User: The target is 6,7-dimethyl-8-ribityllumazine synthase from Chlamydia trachomatis serovar A: MKPLKGCPVAKDVRVAIVGSCFNSPIADRLVAGAQETFFDFGGDPSSLTIVRVPGAFEIPCAIKKLLSTSGQFHAVVACGVLIQGETSHYEHIADSVAAGVSRLSLDFCLPITFSVITAPNMEAAWERAGIKGPNLGASGMKTALEMASLFSLIGKE

The starting design, our first baseline, is a 65-residue minibinder: SERKRELRRALARLERALARVERAKREARKRGGYPPSAEAKRLSKLWARVADYILYTHYELWKEQ

Predicted structure:
């Protein structure tokens, strides 16, 4: 017996990237990494939607608006940056964004991957953005494609 | 400062290089589609390297404030 497992293939897959603008150089790197990963797996430019929001706190409501009013999507990638020393209420915002994204994924029965850097300081944020490791946005897109593939397998009989 | 100006000039060159690589990637996709050709794979690695240099350049600018 073989388990059901998705493959990261973007052919005929519609994806949205919802990325914040705050900490733009880092956030832009995440969005660009996600976008290019979609293309690397064969995605059609016309099947990719990119939405930019002011900050990470606005990501969940933008996803909800998008999923409620736009065409069908197979997955969403949330990209953002939250750094403790730069915002008051850092822990509240991080918890709110994560909970909102998770709830939307369940409510819409849709893979939504969480590529939001949460870091205690700016130095750590740069390191996690890819200076010493993989691009979190690229990884998030790969996972989103794998989950979209898996969803297409579940319930097929 | 002079270092800041040098970093900004480097960033502008890197951004233009990234745009050229992205164009080449799009053209390679038109010729090969998916799975990617050897050329497309090489261009994807080049894109990632240029993007890393861009990120690092921004990090250096941030340190200079």

Where does it sit on the target?

Model: It spans two patches. At one, binder Lys25 forms salt bridges with target Glu36 and Asp40, and binder Ser44 hydrogen-bonds to that aspartate. Nearby, binder Arg29 and Tyr34 rest on the target stretch from Phe39 to Gly42. The binder's second helix runs past the target's own Arg29 to a largely nonpolar patch around target Trp126 and Ile131. All structures and mutation effects here come from computational prediction, with nothing measured.

User: What happens with arginine in place of Lys25 and asparagine in place of Tyr34?

Model: The predicted effect is strongly negative. In the first helix, arginine loses both of lysine's salt bridges and only grazes target Gln35. In the loop, the small asparagine gives up the ring's packing against target Phe41 and Gly42. Either loss could matter.

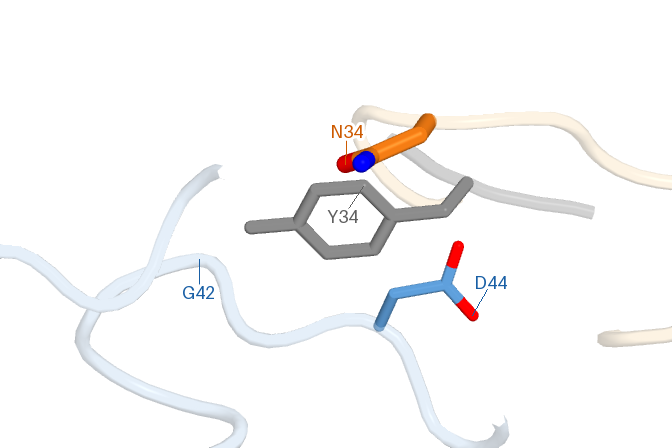
Asparagine (orange) in place of Tyr34 (gray), with target Gly42 and Asp44 (blue) and the old binder overlaid on the new pose. Only one of the repeated predictions is pictured each time, with dashes for its possible hydrogen bonds; the discussion ignores those that don't recur across predictions.

User: And alanine in place of Lys4, with proline in place of Ala38?

Model: This mutant is predicted to be neutral, so the baseline stays. Neither position keeps a steady contact with the target, before or after.

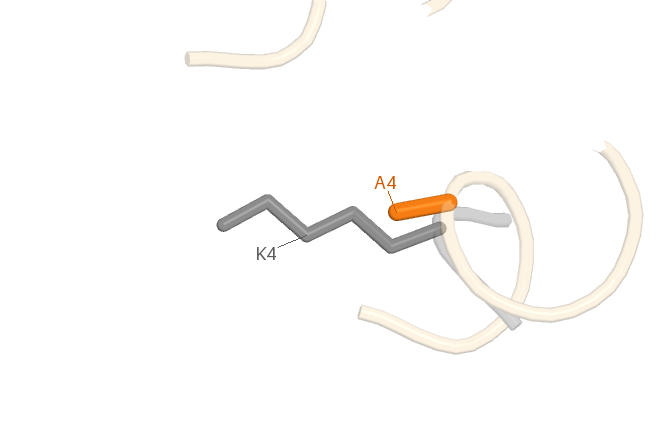
Alanine in place of Lys4, with no target residue near enough to draw.

User: What about lysine in place of Arg29 and valine in place of Ala51?

Model: The modelled interface deteriorates. Binder position 29 lets go of target Phe39. Valine, in the second helix, touches target Asp28 as well as Arg29, but binder Ser44 and Tyr59 lose their hydrogen bonds. Its branched side chain may displace the helix, though the two mutations are not separated.

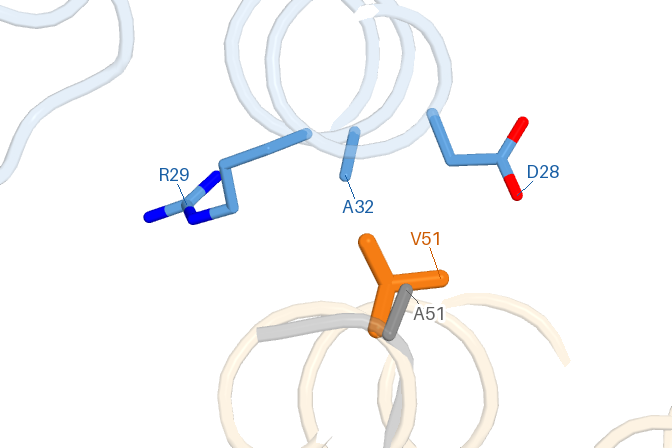
Valine in place of Ala51 near target Asp28, Arg29 and Ala32, with the old binder overlaid on the new pose.

User: How about arginine in place of Lys25 with phenylalanine in place of Tyr34?

Model: That is computed to be very unfavorable. Arginine pairs with target Glu36 but not Asp40, while phenylalanine, lacking tyrosine's hydroxyl, keeps target Gly42 but loses Phe41.

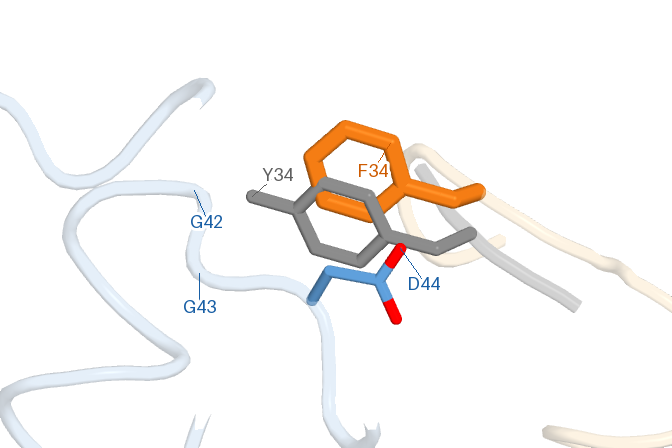
Phenylalanine in place of Tyr34 near target Gly42, Gly43 and Asp44, with the old binder overlaid on the new pose.

User: Histidine in place of Arg29 and arginine in place of Tyr59?

Model: The pair is predicted to be highly deleterious, and the binder cannot be placed reliably. In the baseline, binder Arg29 lies on target Phe39, while Tyr59 hydrogen-bonds to target Glu123 and covers Trp126 and Ile131. Arginine may be a poor substitute for that ring.

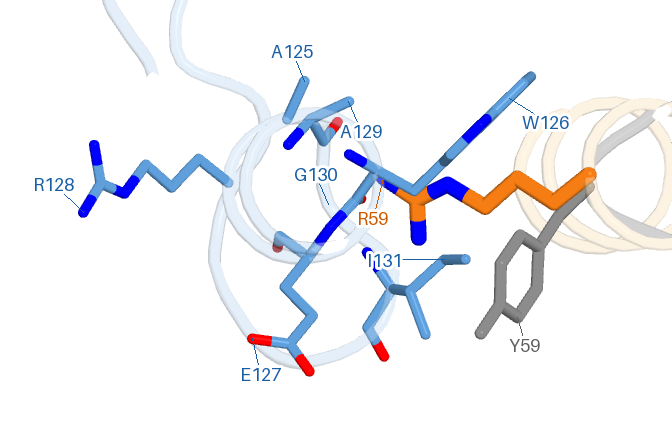
Arginine in place of Tyr59, overlaid on the earlier pose, with target residues Ala125 to Ile131.

User: What of methionine in place of Arg29 and asparagine in place of Leu55?

Model: The predicted effect is negative. Methionine only brushes target Phe39 and Gly42. Asparagine keeps much of leucine's packing and hydrogen-bonds to the backbone of target Ala129, but binder Trp62 leaves target Trp126. Burying a polar amide may cost more than its bond repays.

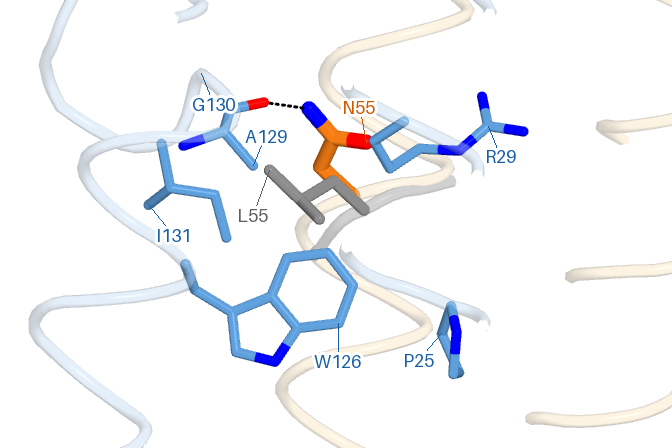
Asparagine in place of Leu55, among target Arg29, Trp126, Ala129 and Ile131.

User: What does arginine in place of Lys25 do alone?

Model: The modelled interface deteriorates sharply. The salt bridge to target Glu36 survives, but target Asp40 loses both its bridge and its hydrogen bond from binder Ser44. Binder Tyr34 also slips off target Phe41. Since the charge is unchanged, arginine's longer, flat-ended shape probably fits poorly. This mutation could account for both earlier results that include it.

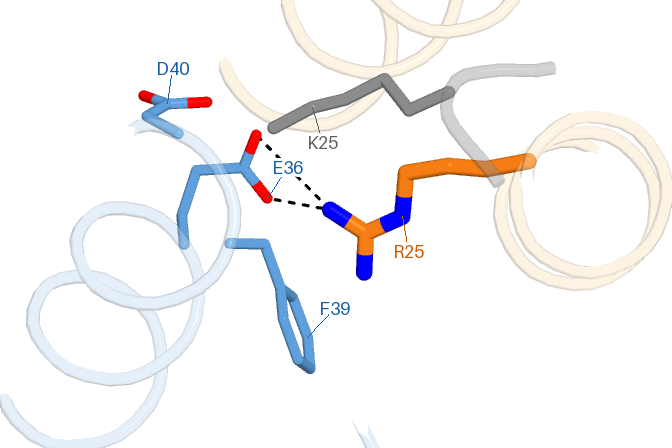
Arginine in place of Lys25, beside target Glu36, Phe39 and Asp40.

User: And isoleucine in place of Ala51?

Model: It is computed to be strongly unfavorable, leaving no dependable placement. Alanine sits against target Arg29, where there seems to be little room for a bulky, branched hydrocarbon.

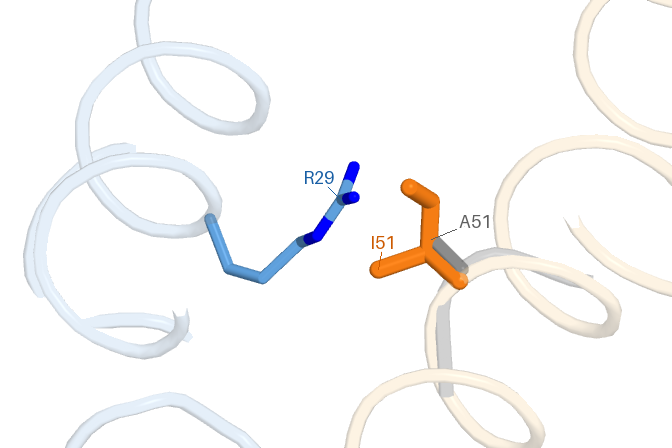
Isoleucine in place of Ala51, with target Arg29.

User: And tyrosine in place of Lys25?

Model: The modelled interface improves, and this mutant becomes the baseline. The salt bridges give way to ring packing against target Phe39 and Pro45, and the binder shifts. Its Arg29 moves from target Phe39 to Pro45 and the Gly43 backbone, while its Glu22 is no longer close to target Glu36. New packing and less charge repulsion may outweigh the lost bridges.

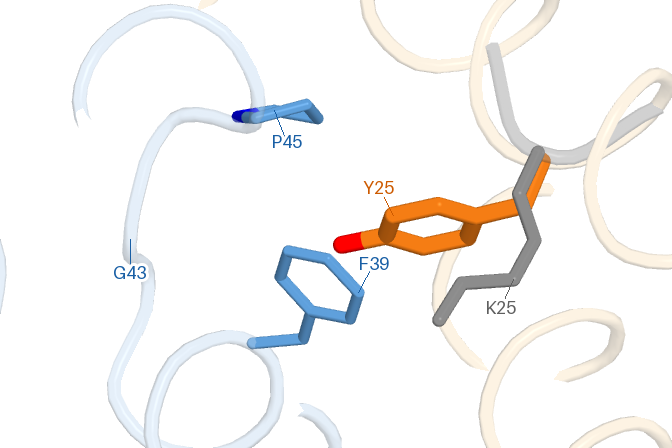
Tyrosine in place of Lys25 near target Phe39, Gly43 and Pro45, with the old binder overlaid on the new pose.

User: What about glutamate in place of Arg29 and leucine in place of His58?

Model: The predicted effect is severely negative, with no trustworthy pose. Glutamate cannot donate arginine's hydrogen bond to the backbone of target Gly43, and leucine removes a ring that lies against target Pro25 and Trp126. Either could be responsible.

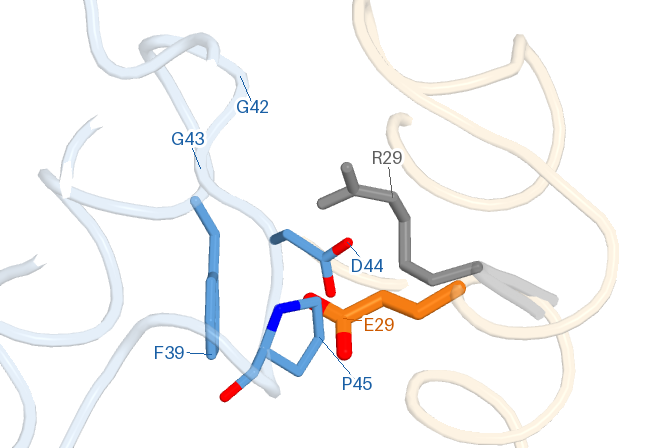
Glutamate in place of binder Arg29, overlaid on the earlier pose, near target Phe39, Gly43 and Pro45.

User: Glutamate in place of Pro36 and aspartate in place of Ala51?

Model: Together they are predicted to be very deleterious. The binder's loop loses proline's contact with target Gly42, and perhaps some rigidity. Aspartate trades alanine's contact with target Arg29 for one with the like-charged Glu36, and binder Trp47 loses target Ala32 and Glu36.

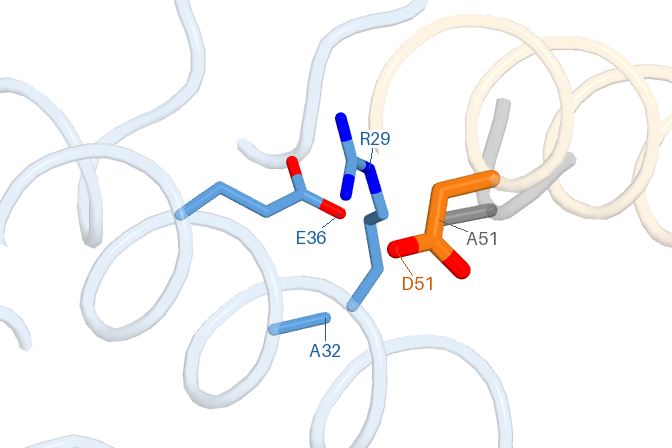
Aspartate in place of Ala51, with target Arg29, Ala32 and Glu36.

User: Aspartate in place of Ala51 and tyrosine in place of Asp52?

Model: This pair is computed to be favorable, and both mutations enter the baseline. Asp51 is still near target Glu36, but now takes over the salt bridge to target Arg29 from position 52, where tyrosine just skims target Gly130. Relocating the acid may suit this site better than adding another, though neither mutation is isolated.

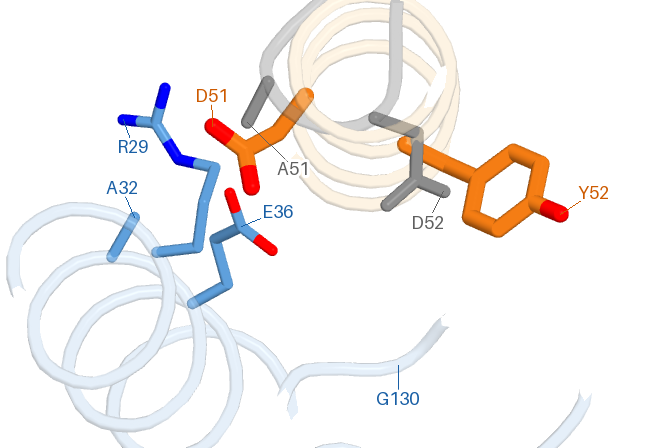
Aspartate in place of Ala51 and tyrosine in place of Asp52, with target Arg29, Ala32, Glu36 and Gly130.

User: What follows from tyrosine in place of Arg29 and proline in place of Leu55?

Model: The modelled interface deteriorates greatly, and the binder's position becomes uncertain. The mutations remove an arginine bonded to the backbone of target Gly42 and Gly43, and a leucine nestled against target Trp126 and Ile131. Proline probably also disrupts the second helix.

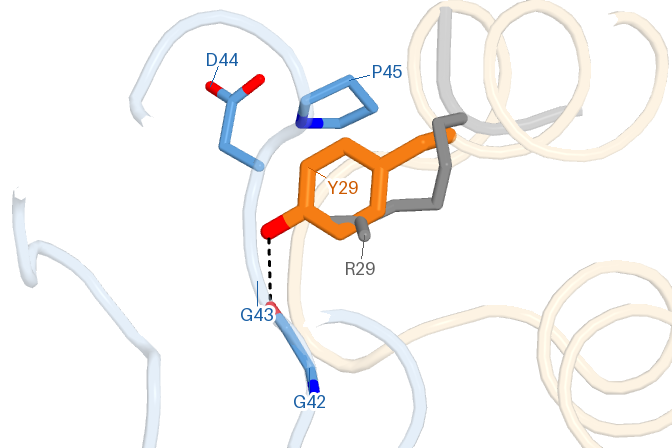
Tyrosine in place of binder Arg29, with target residues Gly42 to Pro45.

User: Methionine in place of Tyr25 and arginine in place of Tyr34?

Model: The predicted effect is strongly negative, again without a reliable pose. One lost ring lies on target Phe39 and Pro45, the other on target Lys11 and Gly42. Arginine might also repel that lysine.

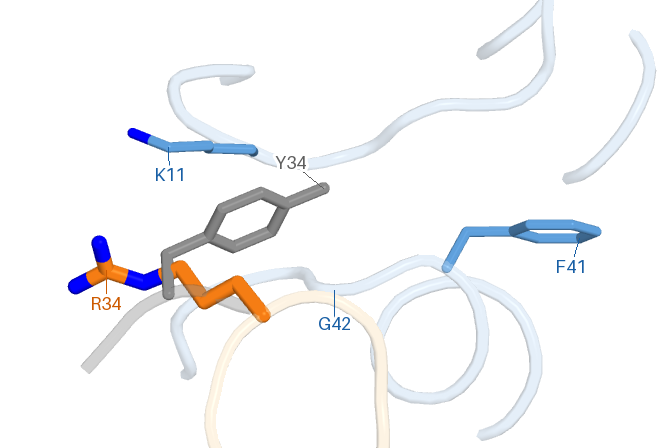
Arginine in place of Tyr34, with target Lys11, Phe41 and Gly42.

User: What does leucine in place of His58 do alone?

Model: It is predicted to be highly deleterious, and no convincing arrangement emerges. Histidine's flat, polar ring apparently suits target Pro25 and Trp126 in a way leucine cannot match. This may also explain the earlier mutant containing Leu58.

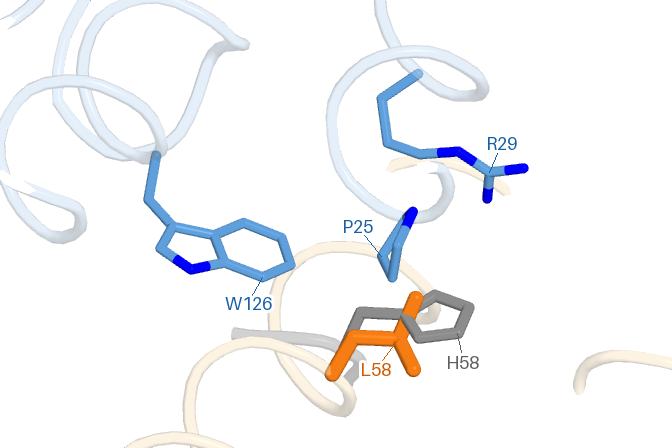
Leucine in place of His58, with target Pro25, Arg29 and Trp126.

User: How about lysine in place of Tyr25 and glutamine in place of Tyr53?

Model: The predicted effect is positive, and both join the baseline. The binder shifts, Lys25 again bridges target Glu36 and Asp40, and binder Arg29 and Tyr34 regain target Phe39 and Phe41. Position 53 has no steady target contact either way. The contacts don't explain why undoing an earlier gain now helps; Gln53 or the changes at 51 and 52 may tip the balance.

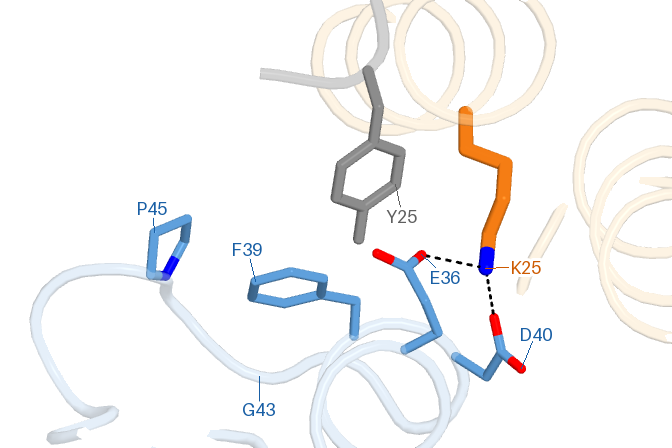
Lysine in place of Tyr25, with target Glu36, Phe39, Asp40 and Pro45.

User: Arginine in place of Lys25 and phenylalanine in place of Leu55?

Model: This mutant is computed to be very unfavorable. Arginine once more misses target Asp40. Phenylalanine keeps leucine's partners and adds target Arg29, but binder Asp51 loses a hydrogen bond to target Asn135. Arginine could explain the drop by itself, so phenylalanine's effect is unclear.

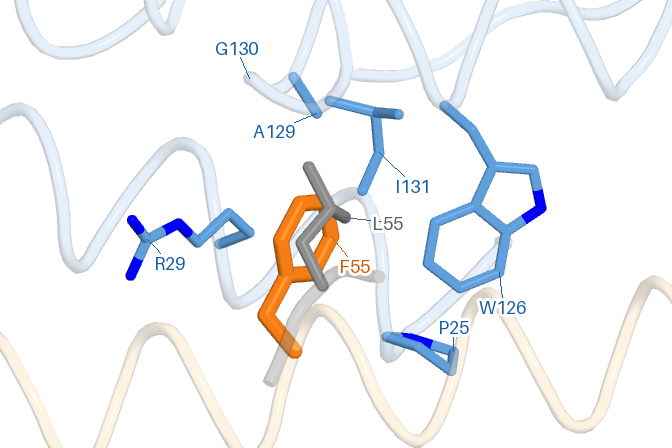
Phenylalanine in place of Leu55, among target Arg29, Trp126, Ala129 and Ile131.

User: And glutamate in place of Asp51?

Model: The modelled interface deteriorates steeply. The salt bridge to target Arg29 remains, but the hydrogen bond to target Asn135 disappears, and binder Trp47 comes off target Gly33. One extra methylene seems to make the acid too long to serve both partners.

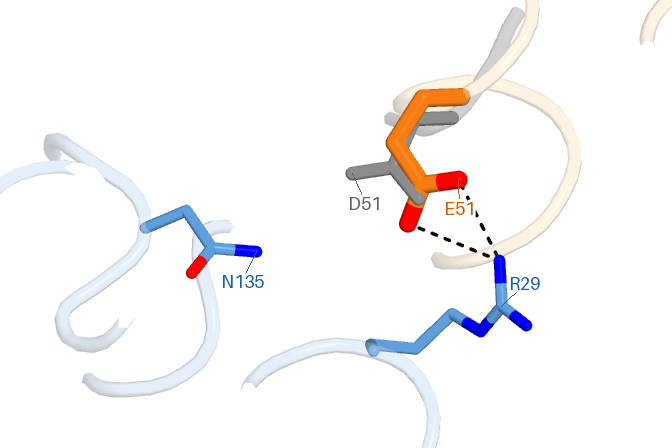
Glutamate in place of Asp51, with target Arg29 and Asn135.

User: Which design is best overall?

Model: The baseline carrying Asp51, Tyr52 and Gln53, with its original Lys25 restored. Its interface is confidently modelled and is predicted to be far better than the starting one.

Its sequence is: SERKRELRRALARLERALARVERAKREARKRGGYPPSAEAKRLSKLWARVDYQILYTHYELWKEQ

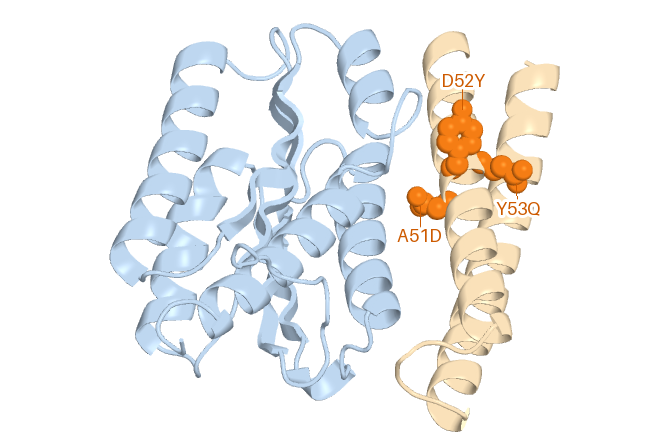
The final complex, with the target pale blue, the binder pale orange and side chains that differ from the start as orange spheres.

User: What does this target want from a binder?

Model: The predictions favor charged side chains with the right reach: lysine at binder position 25, spanning target Glu36 and Asp40, and aspartate at 51, linking target Arg29 and Asn135. That aspartate is favored only in designs that also have Tyr52. Tyrosine at 25 offers an alternative in a shifted pose.

They also favor keeping the second helix's packing: binder Trp47 over target Ala32 and Gly33, and binder Leu55, His58, Tyr59 and Trp62 around target Trp126. Of these, only His58 has support from a single mutation. Binder Arg29 and Tyr34 cover target Phe39 to Gly42 and seem worth retaining, though they change only alongside other positions.

The predictions disfavor arginine at 25, isoleucine or glutamate at 51, and leucine at 58. Less directly, they argue against asparagine or proline at 55, and against acids at both 51 and 52. On this modelled surface, length and shape matter even when the charge is preserved.